A binder for this site on the FeS cluster biogenesis domain-containing protein faced a mixed chemical problem. Hydrophobic side chains lay beside acidic groups, lysines and exposed backbone, so covering the oily patches also meant finding partners for polar groups that lost their water.

Target sequence: MELHISSLAKERLKKSLGDQPGYFKLFYDTEGCGCNGIIVILIVDQPEQFDVEIDSNLFPFLVDPKQQHNLDESMKLDAEENYPAYKLSSDSNSFGSNIRVRDIRGSKTTTDESSSCLLS

Starting antibody Fv: VH: EVQLVQSGAEVKKPGASVKVSCKASGYTFTDYYMHWVRQAPGQGLEWIGGINPEVDMKYYRRKFQGRVTMTADTSTSTVYMELSSLRSEDTAVYYCARALGPNLRYPNLFGYWGQGTLVTVSS VL: DVQVTQSPSSLSASVGDRVTITCRSSQSLLSTSGRNRLSWYLHKPGKAPQLLIYDASTRASGVPDRFSGSGSGTDFTLTISSLQPEDFATYYCLQRLFRPGTFGQGTKVEIK

In silico complex, binder last:
């Protein structure tokens, strides 16, 4: 499974990570507010025990194996030019066009993403 | 020919820091992840962390987080690993290892290795 | 961390012997793309480690045909069909499906 990341997306992900170490994780969030699930890009301190790795041209991305079946073998991550959102797609599917980054480093029990589930 | 040449052996006291260098040649430095792996005496291999030198992004094994810093200098094609607050159990041979393929291909297979750097921590 | 355990921890063998080393993972290493994310490395004292096998059964460039890898899911085997003098070394498996990648504890192959 691989993720091709655009030049603009690389720049923005690097800014979001900053100078601190971390890991990116593709996360299908269904729990926060009872909405239909949304894809978010988490920044985490460390992998969860069974997180699997997606190869990329920037940095290894993590995914929960229980959510891996919702994704394609080869995907692209693009950034929107004029606002802080991302698009995740493959040749055959779109997985979202208003994907946001959520940095949860230093928040050991971050369940407080519920207020953002009303995204477009 | 891919070559990874590491700095020489170091002897350190507990509580000190060590910085090991790994100079790469024979390939496009920024296209490949670089990893650090160590072997303590009588022990097996242990992955420490890795760096993408294109963007200076790094990731560390939890055990070393807070004590290890990895950096890359693209002008000299050199990766550095600094380990602080040294303990006697940090005595090991430290290897740099380049990914087998470029960033999208086998970034976490260790295809090419440096010669190793012995770091000895003793009082 | 996902653990991989090798067996045996050491063995003694003669040149020409067939040697078999096993690696067992606590979790399946079969990815959704159908690849087993297990590799084998050779390490001699005073030398850098060397990649032998990746994706369970694919030989790395320049590795002799006497080395073969097999297995799927949780159980994997490295076989040396006819041991040569240069094959006395310590062998490690590595899983790379789960983060962080983890090495087995090693199997030392010694001269009998």
């Amino acid at each position: 499974m691989e993720l091709h990341i655009s030049s603009l997306a690389k720049e923005r992900l690097k800014k979001s990570l900053g100078d601190q170490p971390g890991y990116f994780k593709l996360f299908y969030d269904t729990e926060g507010c009872g909405c239909n699930g949304i894809i978010v890009i988490l920044i985490v301190d460390q992998p969860e025990q069974f997180d699997v790795e997606i190869d990329s041209n920037l940095f290894p991305f993590l995914v929960d194996p229980k959510q891996q079946h919702n994704l394609d073998e080869s995907m692209k991550l693009d950034a929107e030019e004029n606002y802080p959102a991302y698009k995740l797609s493959s040749d055959s599917n779109s997985f979202g066009s208003n994907i946001r980054v959520r940095d949860i480093r230093g928040s050991k029990t971050t369940t407080d993403e519920s207020s953002s589930c009303l995204l477009s | 020919e891919v070559q990874l040449v590491q700095s020489g052996a170091e002897v350190k006291k507990p509580g000190a820091s060590v910085k090991v260098s790994c100079k790469a040649s024979g390939y496009t430095f920024t296209d490949y992840y670089m990893h650090w792996v160590r072997q303590a005496p009588g022990q097996g291999l242990e992955w420490i962390g890795g760096i993408n030198p294109e963007v200076d992004m790094k990731y560390y094994r939890r055990k070393f987080q807070g004590r290890v810093t990895m950096t890359a200098d693209t002008s000299t094609s050199t990766v550095y690993m600094e380990l602080s607050s040294l303990r006697s159990e940090d005595t090991a041979v430290y290897y740099c290892a380049r990914a087998l393929g470029p960033n999208l291909r086998y970034p976490n297979l260790f295809g090419y290795w440096g010669q190793g750097t012995l770091v000895t921590v003793s009082s | 961390d996902v653990q991989v355990t090798q067996s045996p921890s050491s063995l003694s063998a003669s040149v020409g012997d067939r040697v078999t080393i096993t690696c067992r993972s606590s979790q399946s290493l079969l990815s959704t793309s159908g690849r087993n994310r297990l590799s084998w490395y050779l390490h001699k004292p005073g030398k850098a480690p060397q990649l032998l096998i990746y994706d369970a059964s694919t030989r790395a460039s320049g590795v002799p045909d006497r080395f073969s890898g097999s297995g799927s899911g949780t159980d994997f085997t490295l076989t040396i069909s006819s041991l040569q003098p240069e094959d006395f070394a310590t062998y490690y498996c590595l899983q790379r499906l789960f983060r962080p990648g983890t090495f087995g504890q090693g199997t030392k192959v010694e001269i009998k």

All structures and effects on binding were computed, and none was tested by experiment. H: and L: mark the binder's heavy and light chains, while target residues carry no prefix. Numbering is sequential along each chain and follows no antibody scheme.

## Mutant 1: L:R96→P

L:R96, in CDR-L3, formed a salt bridge with D55. Once proline took its place, predicted affinity was far lower than for the starting design. The complex could not be modelled reliably. Proline removes the charge and restricts the backbone, and either effect could have hurt.

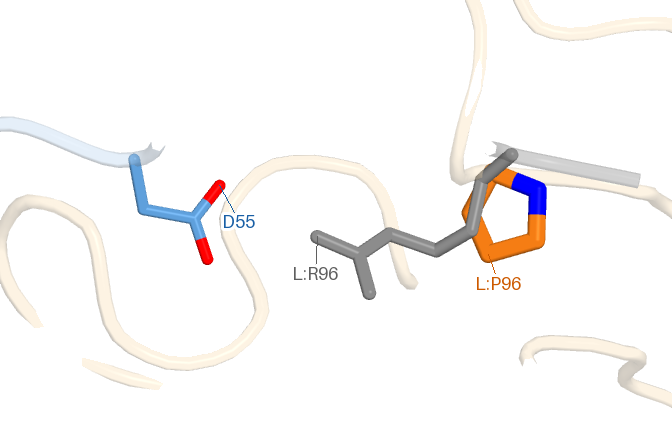
L:R96→P near D55, overlaid on the earlier pose, with the old side chain gray, the new one orange and the target blue. These views use one predicted model apiece and draw its polar contacts as dashes; the discussion ignores those that don't recur across predictions.

## Mutant 2: H:E54→N and L:F98→W

H:E54, in CDR-H2, paired with K10, while L:F98, in CDR-L3, lay against F50 and V52. Computed affinity after these changes was greatly reduced. No dependable binding geometry emerged. The lost charge, the bulkier ring or both may have been responsible.

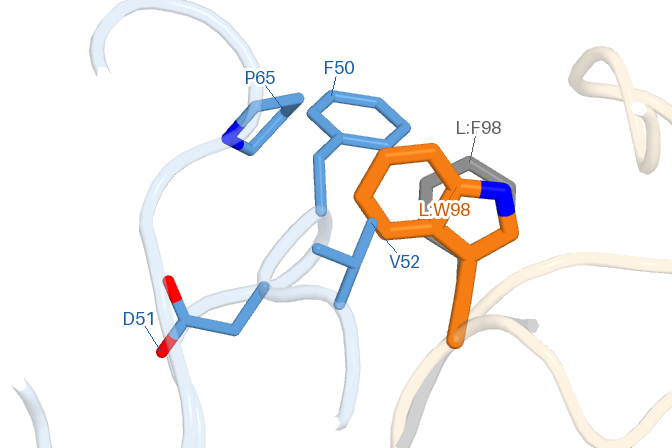
L:F98→W overlaid on the earlier pose, beside F50, V52 and P65.

## Mutant 3: H:Y106→W and L:F98→H

H:Y106, in CDR-H3, had no consistent target contact, whereas L:F98 covered F50 and V52. Modelling suggested that this pair severely hindered recognition. The new contacts were uncertain. Histidine may have been too polar for that hydrophobic patch, although the tryptophan could also have disturbed its own loop.

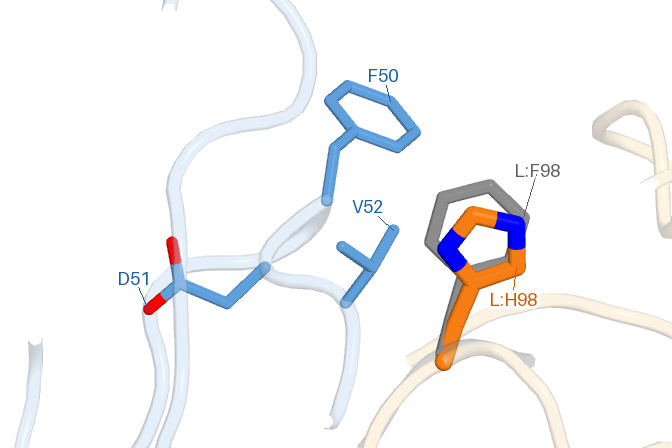
L:F98→H overlaid on the earlier pose, beside F50, D51 and V52.

## Mutant 4: L:R37→W

L:R37, in CDR-L1, made no lasting contact with the target. The tryptophan mutant was predicted to be a far worse binder than the best design so far. Its placement was unresolved, and the original contacts did not explain the loss. Arginine may have supported neighbouring loops or complemented the acidic surface nearby.

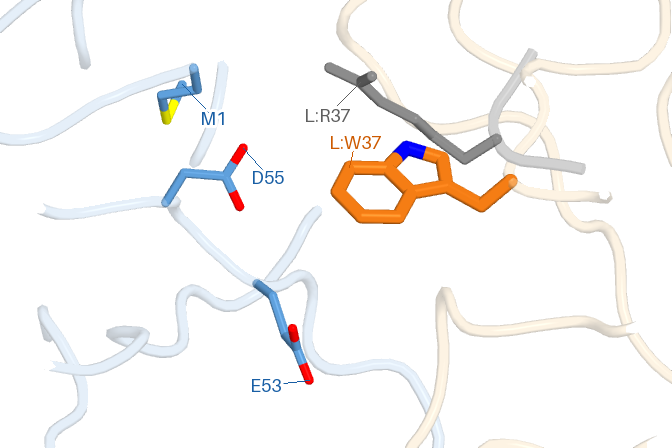
L:R37→W with M1, E53 and D55.

## Mutant 5: H:Y59→H and L:S33→T

H:Y59, in CDR-H2, rested on Y23, F59 and P60, and L:S33, in CDR-L1, grazed E73. Together, the changes weakened predicted binding. With no trustworthy structure, poorer hydrophobic coverage by histidine was only a plausible explanation.

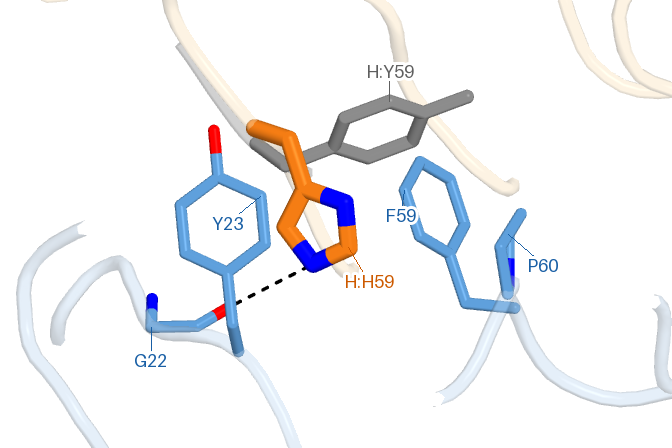
H:Y59→H with Y23, F59 and P60.

## Mutant 6: H:Y33→W and H:N103→L

H:Y33, in CDR-H1, hydrogen-bonded to the backbone of S56 and F59 and touched P60. H:N103, in CDR-H3, lay against N57. The prediction flagged a large affinity loss. The binding geometry was unsettled, but tryptophan lacks tyrosine's hydroxyl and probably could not reproduce its bonds. Leucine's share was unknown.

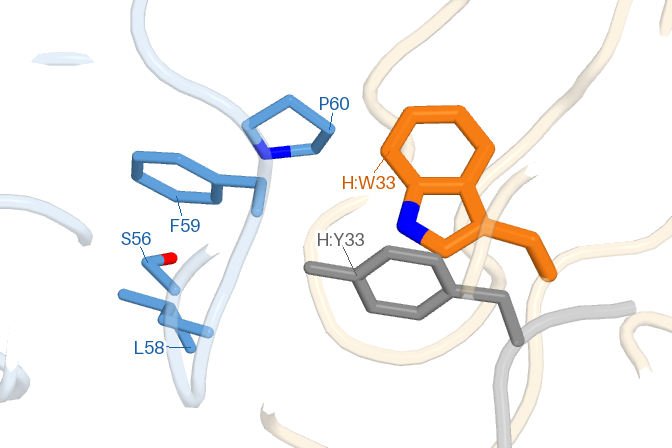
H:Y33→W with S56, L58, F59 and P60.

## Mutant 7: L:T32→S

L:T32, in CDR-L1, touched Q68. With serine in the sequence, expected affinity was about the same, and the change was not kept. L:S32 hydrogen-bonded to E73, and threonine's methyl group appeared dispensable here.

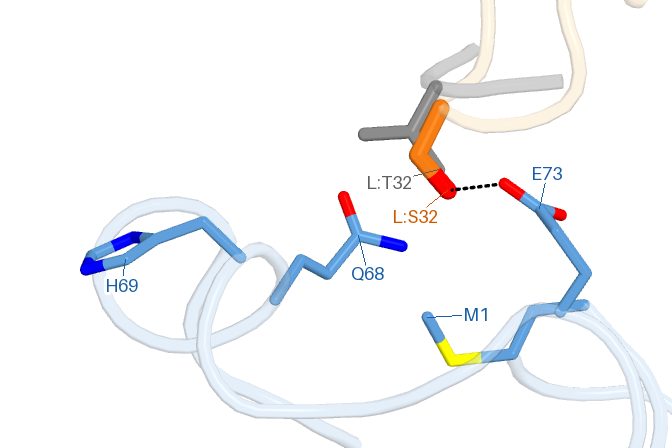
L:T32→S with Q68, H69 and E73.

## Mutant 8: H:K58→R and H:P107→R

H:K58, in CDR-H2, brushed P21 and G22, and H:P107, in CDR-H3, just reached D55. Predicted affinity after both changes fell steeply. No convincing complex formed in the model. Losing proline may have altered the loop's shape, outweighing any attraction between arginine and D55.

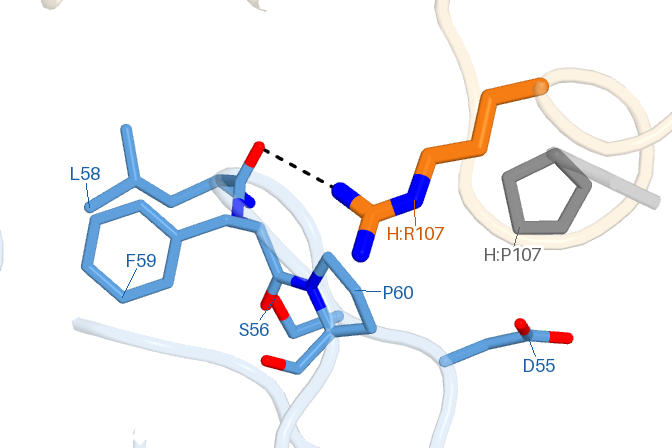
H:P107→R with D55, S56 and P60.

## Mutant 9: H:N103→D and L:Q27→Y

H:N103 contacted N57, and L:Q27, in CDR-L1, leaned on F50. The model suggested that these changes greatly impaired recognition. New contacts could not be assigned. An added negative charge near an acidic surface, or crowding beside F50, might have been the cause.

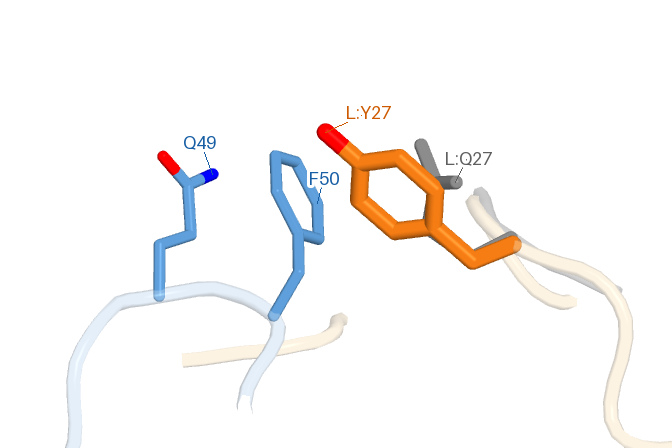
L:Q27→Y overlaid on the earlier pose, beside Q49 and F50.

## Mutant 10: H:L104→Y and L:R37→F

H:L104, in CDR-H3, sat against S56 and N57, while L:R37 had no regular partner on the target. This mutant was computed to be a much poorer binder than the best design so far. Its orientation remained doubtful. The earlier loss with an aromatic ring in place of L:R37 cast suspicion on that change, without clearing the tyrosine.

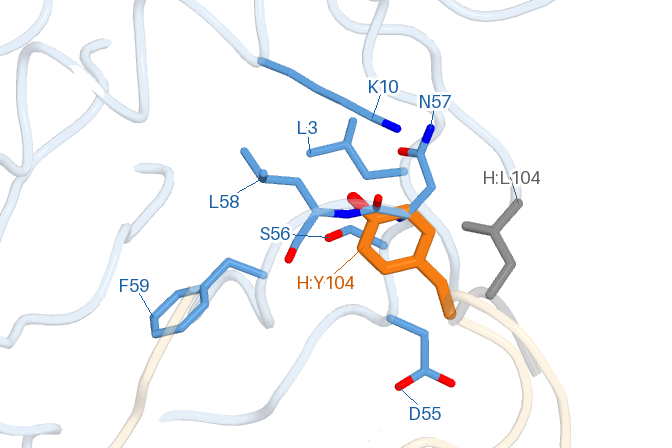
H:L104→Y overlaid on the earlier pose, near D55, S56 and N57.

## Mutant 11: H:M57→L

H:M57, in CDR-H2, nestled among L17, F24, L58 and F59. Leucine there sharply weakened predicted binding, and no reliable arrangement was found. Both residues are hydrophobic, so shape probably mattered: flexible, unbranched methionine may have fitted where branched leucine could not.

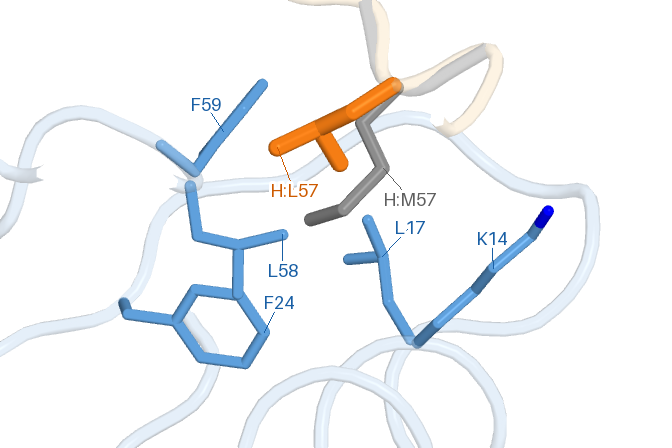
H:M57→L overlaid on the earlier pose, among L17, F24, L58 and F59.

## Mutant 12: H:N103→G

Glycine removed the side chain with which H:N103 had met N57. The calculation pointed to an affinity gain, and this became the best design so far. H:G103 only skimmed S56 and N57, while its neighbour H:L104 now also reached E2, H4 and D55. Glycine's small size and backbone freedom may have let the loop settle closer.

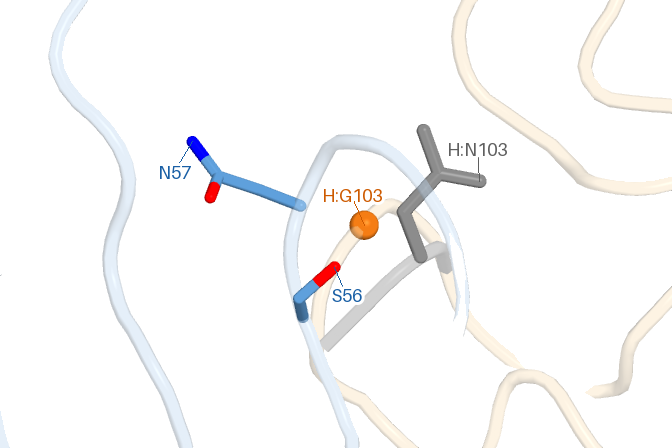
H:N103→G with S56 and N57.

## Mutant 13: H:N52→S and L:S33→N

In the glycine-bearing design, H:N52 of CDR-H2 hydrogen-bonded to the backbone of L58, and the backbone of L:S33 bonded to E73. Once both were replaced, predicted affinity was far lower. The interface was poorly defined. Serine may have been too short to reach L58, though neither change was tested alone.

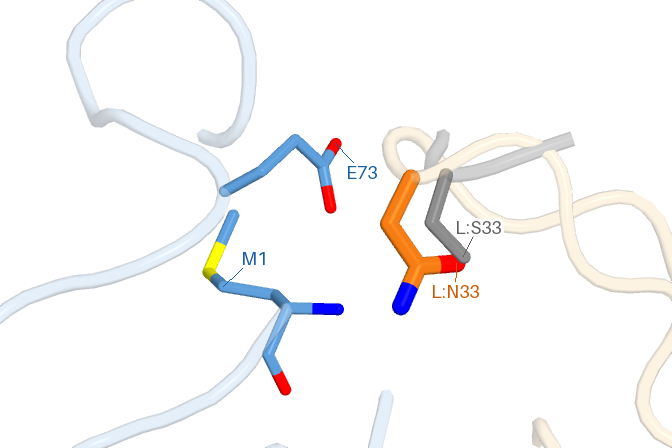
L:S33→N with M1 and E73.

## Mutant 14: H:G103→I and H:L104→Q

H:G103 lightly touched S56 and N57, and H:L104 spanned E2, H4, D55, S56 and N57. Modelled affinity after these changes was much reduced. No clear pose resulted. Isoleucine may have undone glycine's advantage, and polar glutamine may have been harder to bury than leucine.

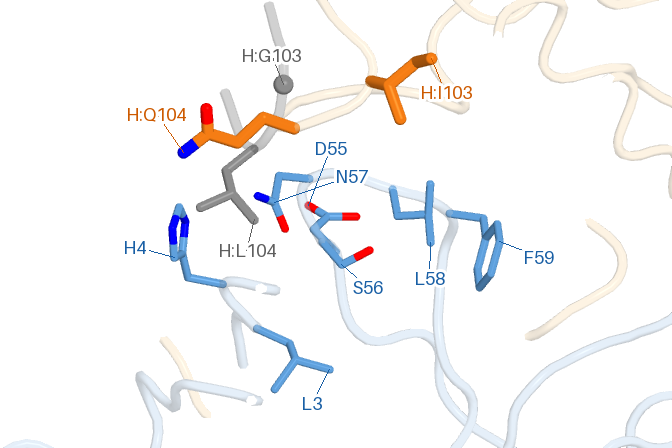
H:G103→I and H:L104→Q with H4, D55, S56 and N57.

## Mutant 15: L:T32→S and L:R99→K

L:T32 now hydrogen-bonded to E73. L:R99, in CDR-L3, lay across P47, E53, P60 and L62, with a salt bridge to E53 and a backbone-to-backbone bond to D51. Modelling suggested that the pair strongly hindered recognition, and it left the contacts unresolved. Since the serine had been neutral in the starting design, lysine was the likelier cause. It kept the charge but lacked arginine's broad, flat end.

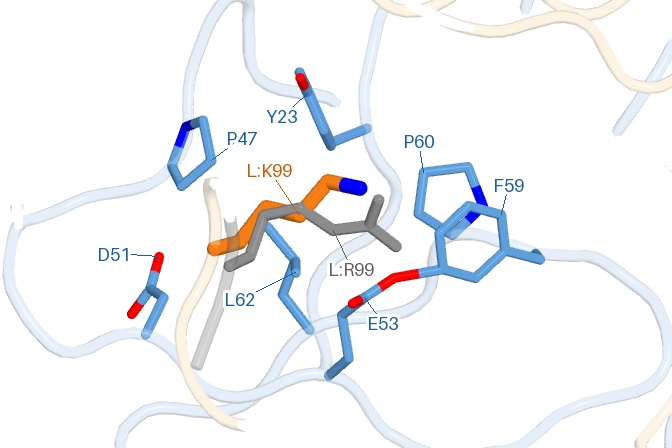
L:R99→K with P47, D51, E53 and L62.

## Mutant 16: H:L104→F and L:L97→R

H:L104 touched E2, H4 and D55 through N57. L:L97, in CDR-L3, rested on V52 and shared a backbone hydrogen bond with E53. This mutant was a better predicted binder than the best design so far, and both changes were carried forward.

H:F104 contacted E2, H4, S56 and N57, L:R97 preserved the leucine's contacts, and H:N52 gained a bond to the backbone of N57. A broader ring or extra positive charge near acidic residues could have helped, but their effects were inseparable.

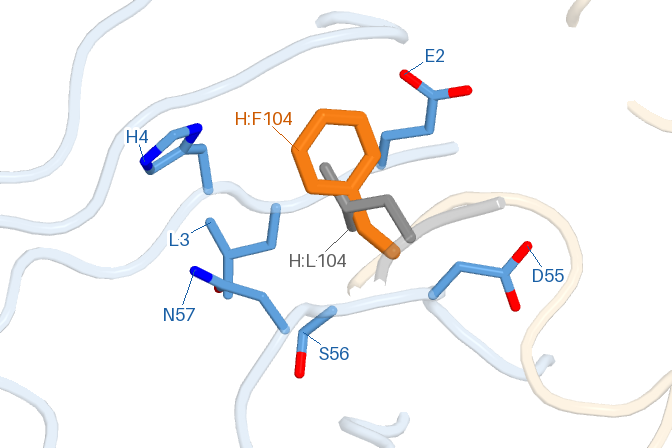
H:L104→F with E2, H4, S56 and N57.

## Mutant 17: L:F98→Y and L:R99→F

L:F98 covered F50 and V52. L:R99 lay along P47, E53 and L62, still with its salt bridge to E53 and backbone bond to D51. These two changes greatly strengthened predicted binding, and both were kept.

L:Y98 retained F50 and V52. L:F99 gave up the salt bridge, kept the other contacts and added Y23. Elsewhere, H:R62 lost a bond to the backbone of P47, H:F104 left N57, and L:R96 lost its salt bridge with D55. Aromatic packing may have outweighed these losses, although neither change could be credited alone.

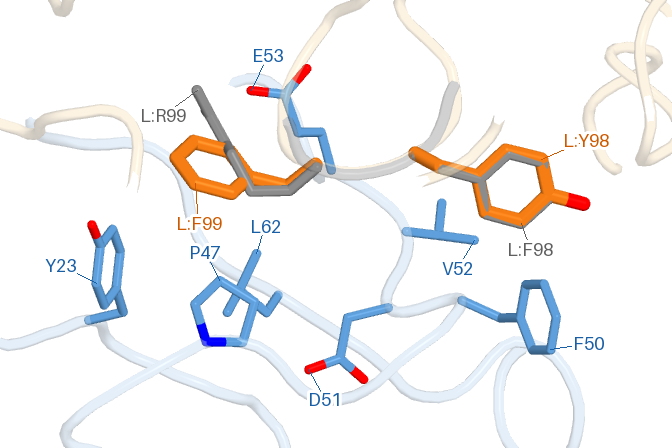
L:F98→Y and L:R99→F with Y23, P47, F50, V52, E53 and L62.

## What the predictions favored

The best design overall combined H:N103→G, H:L104→F, L:L97→R, L:F98→Y and L:R99→F. It was predicted to bind far better than the start, with a confidently modelled interface.

Final sequence: VH: EVQLVQSGAEVKKPGASVKVSCKASGYTFTDYYMHWVRQAPGQGLEWIGGINPEVDMKYYRRKFQGRVTMTADTSTSTVYMELSSLRSEDTAVYYCARALGPGFRYPNLFGYWGQGTLVTVSS VL: DVQVTQSPSSLSASVGDRVTITCRSSQSLLSTSGRNRLSWYLHKPGKAPQLLIYDASTRASGVPDRFSGSGSGTDFTLTISSLQPEDFATYYCLQRRYFPGTFGQGTKVEIK

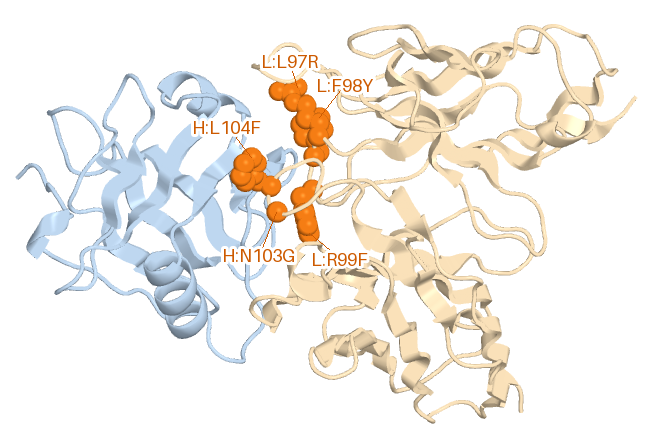
The final complex, with the target pale blue, the binder pale orange and side chains that differ from the start as orange spheres.

On the heavy chain, the predictions favored flexible methionine at H:57 against F24, L58 and F59, and glycine at H:103, followed in the best design by phenylalanine over E2, H4 and S56. H:Y33 and H:N52 supplied hydrogen bonds to the target's backbone, H:Y59 covered F59 and P60, and acidic H:E54 paired with K10.

On the light chain, they favored six-membered aromatic rings at L:98 and L:99, the first over F50 and V52 and the second against Y23, P47 and L62. Backbone bonds from L:97 and L:99 held E53 and D51. Arginines met the acidic residues, with L:R37 finally pairing with D55 and L:R96 with E53.

The clearest things to avoid, according to the predictions, were proline at L:96, tryptophan at L:37 and leucine at H:57. Bulky residues at H:103, tryptophan or histidine at L:98, and lysine at L:99 also fared badly, but only in paired changes, so those warnings were less certain.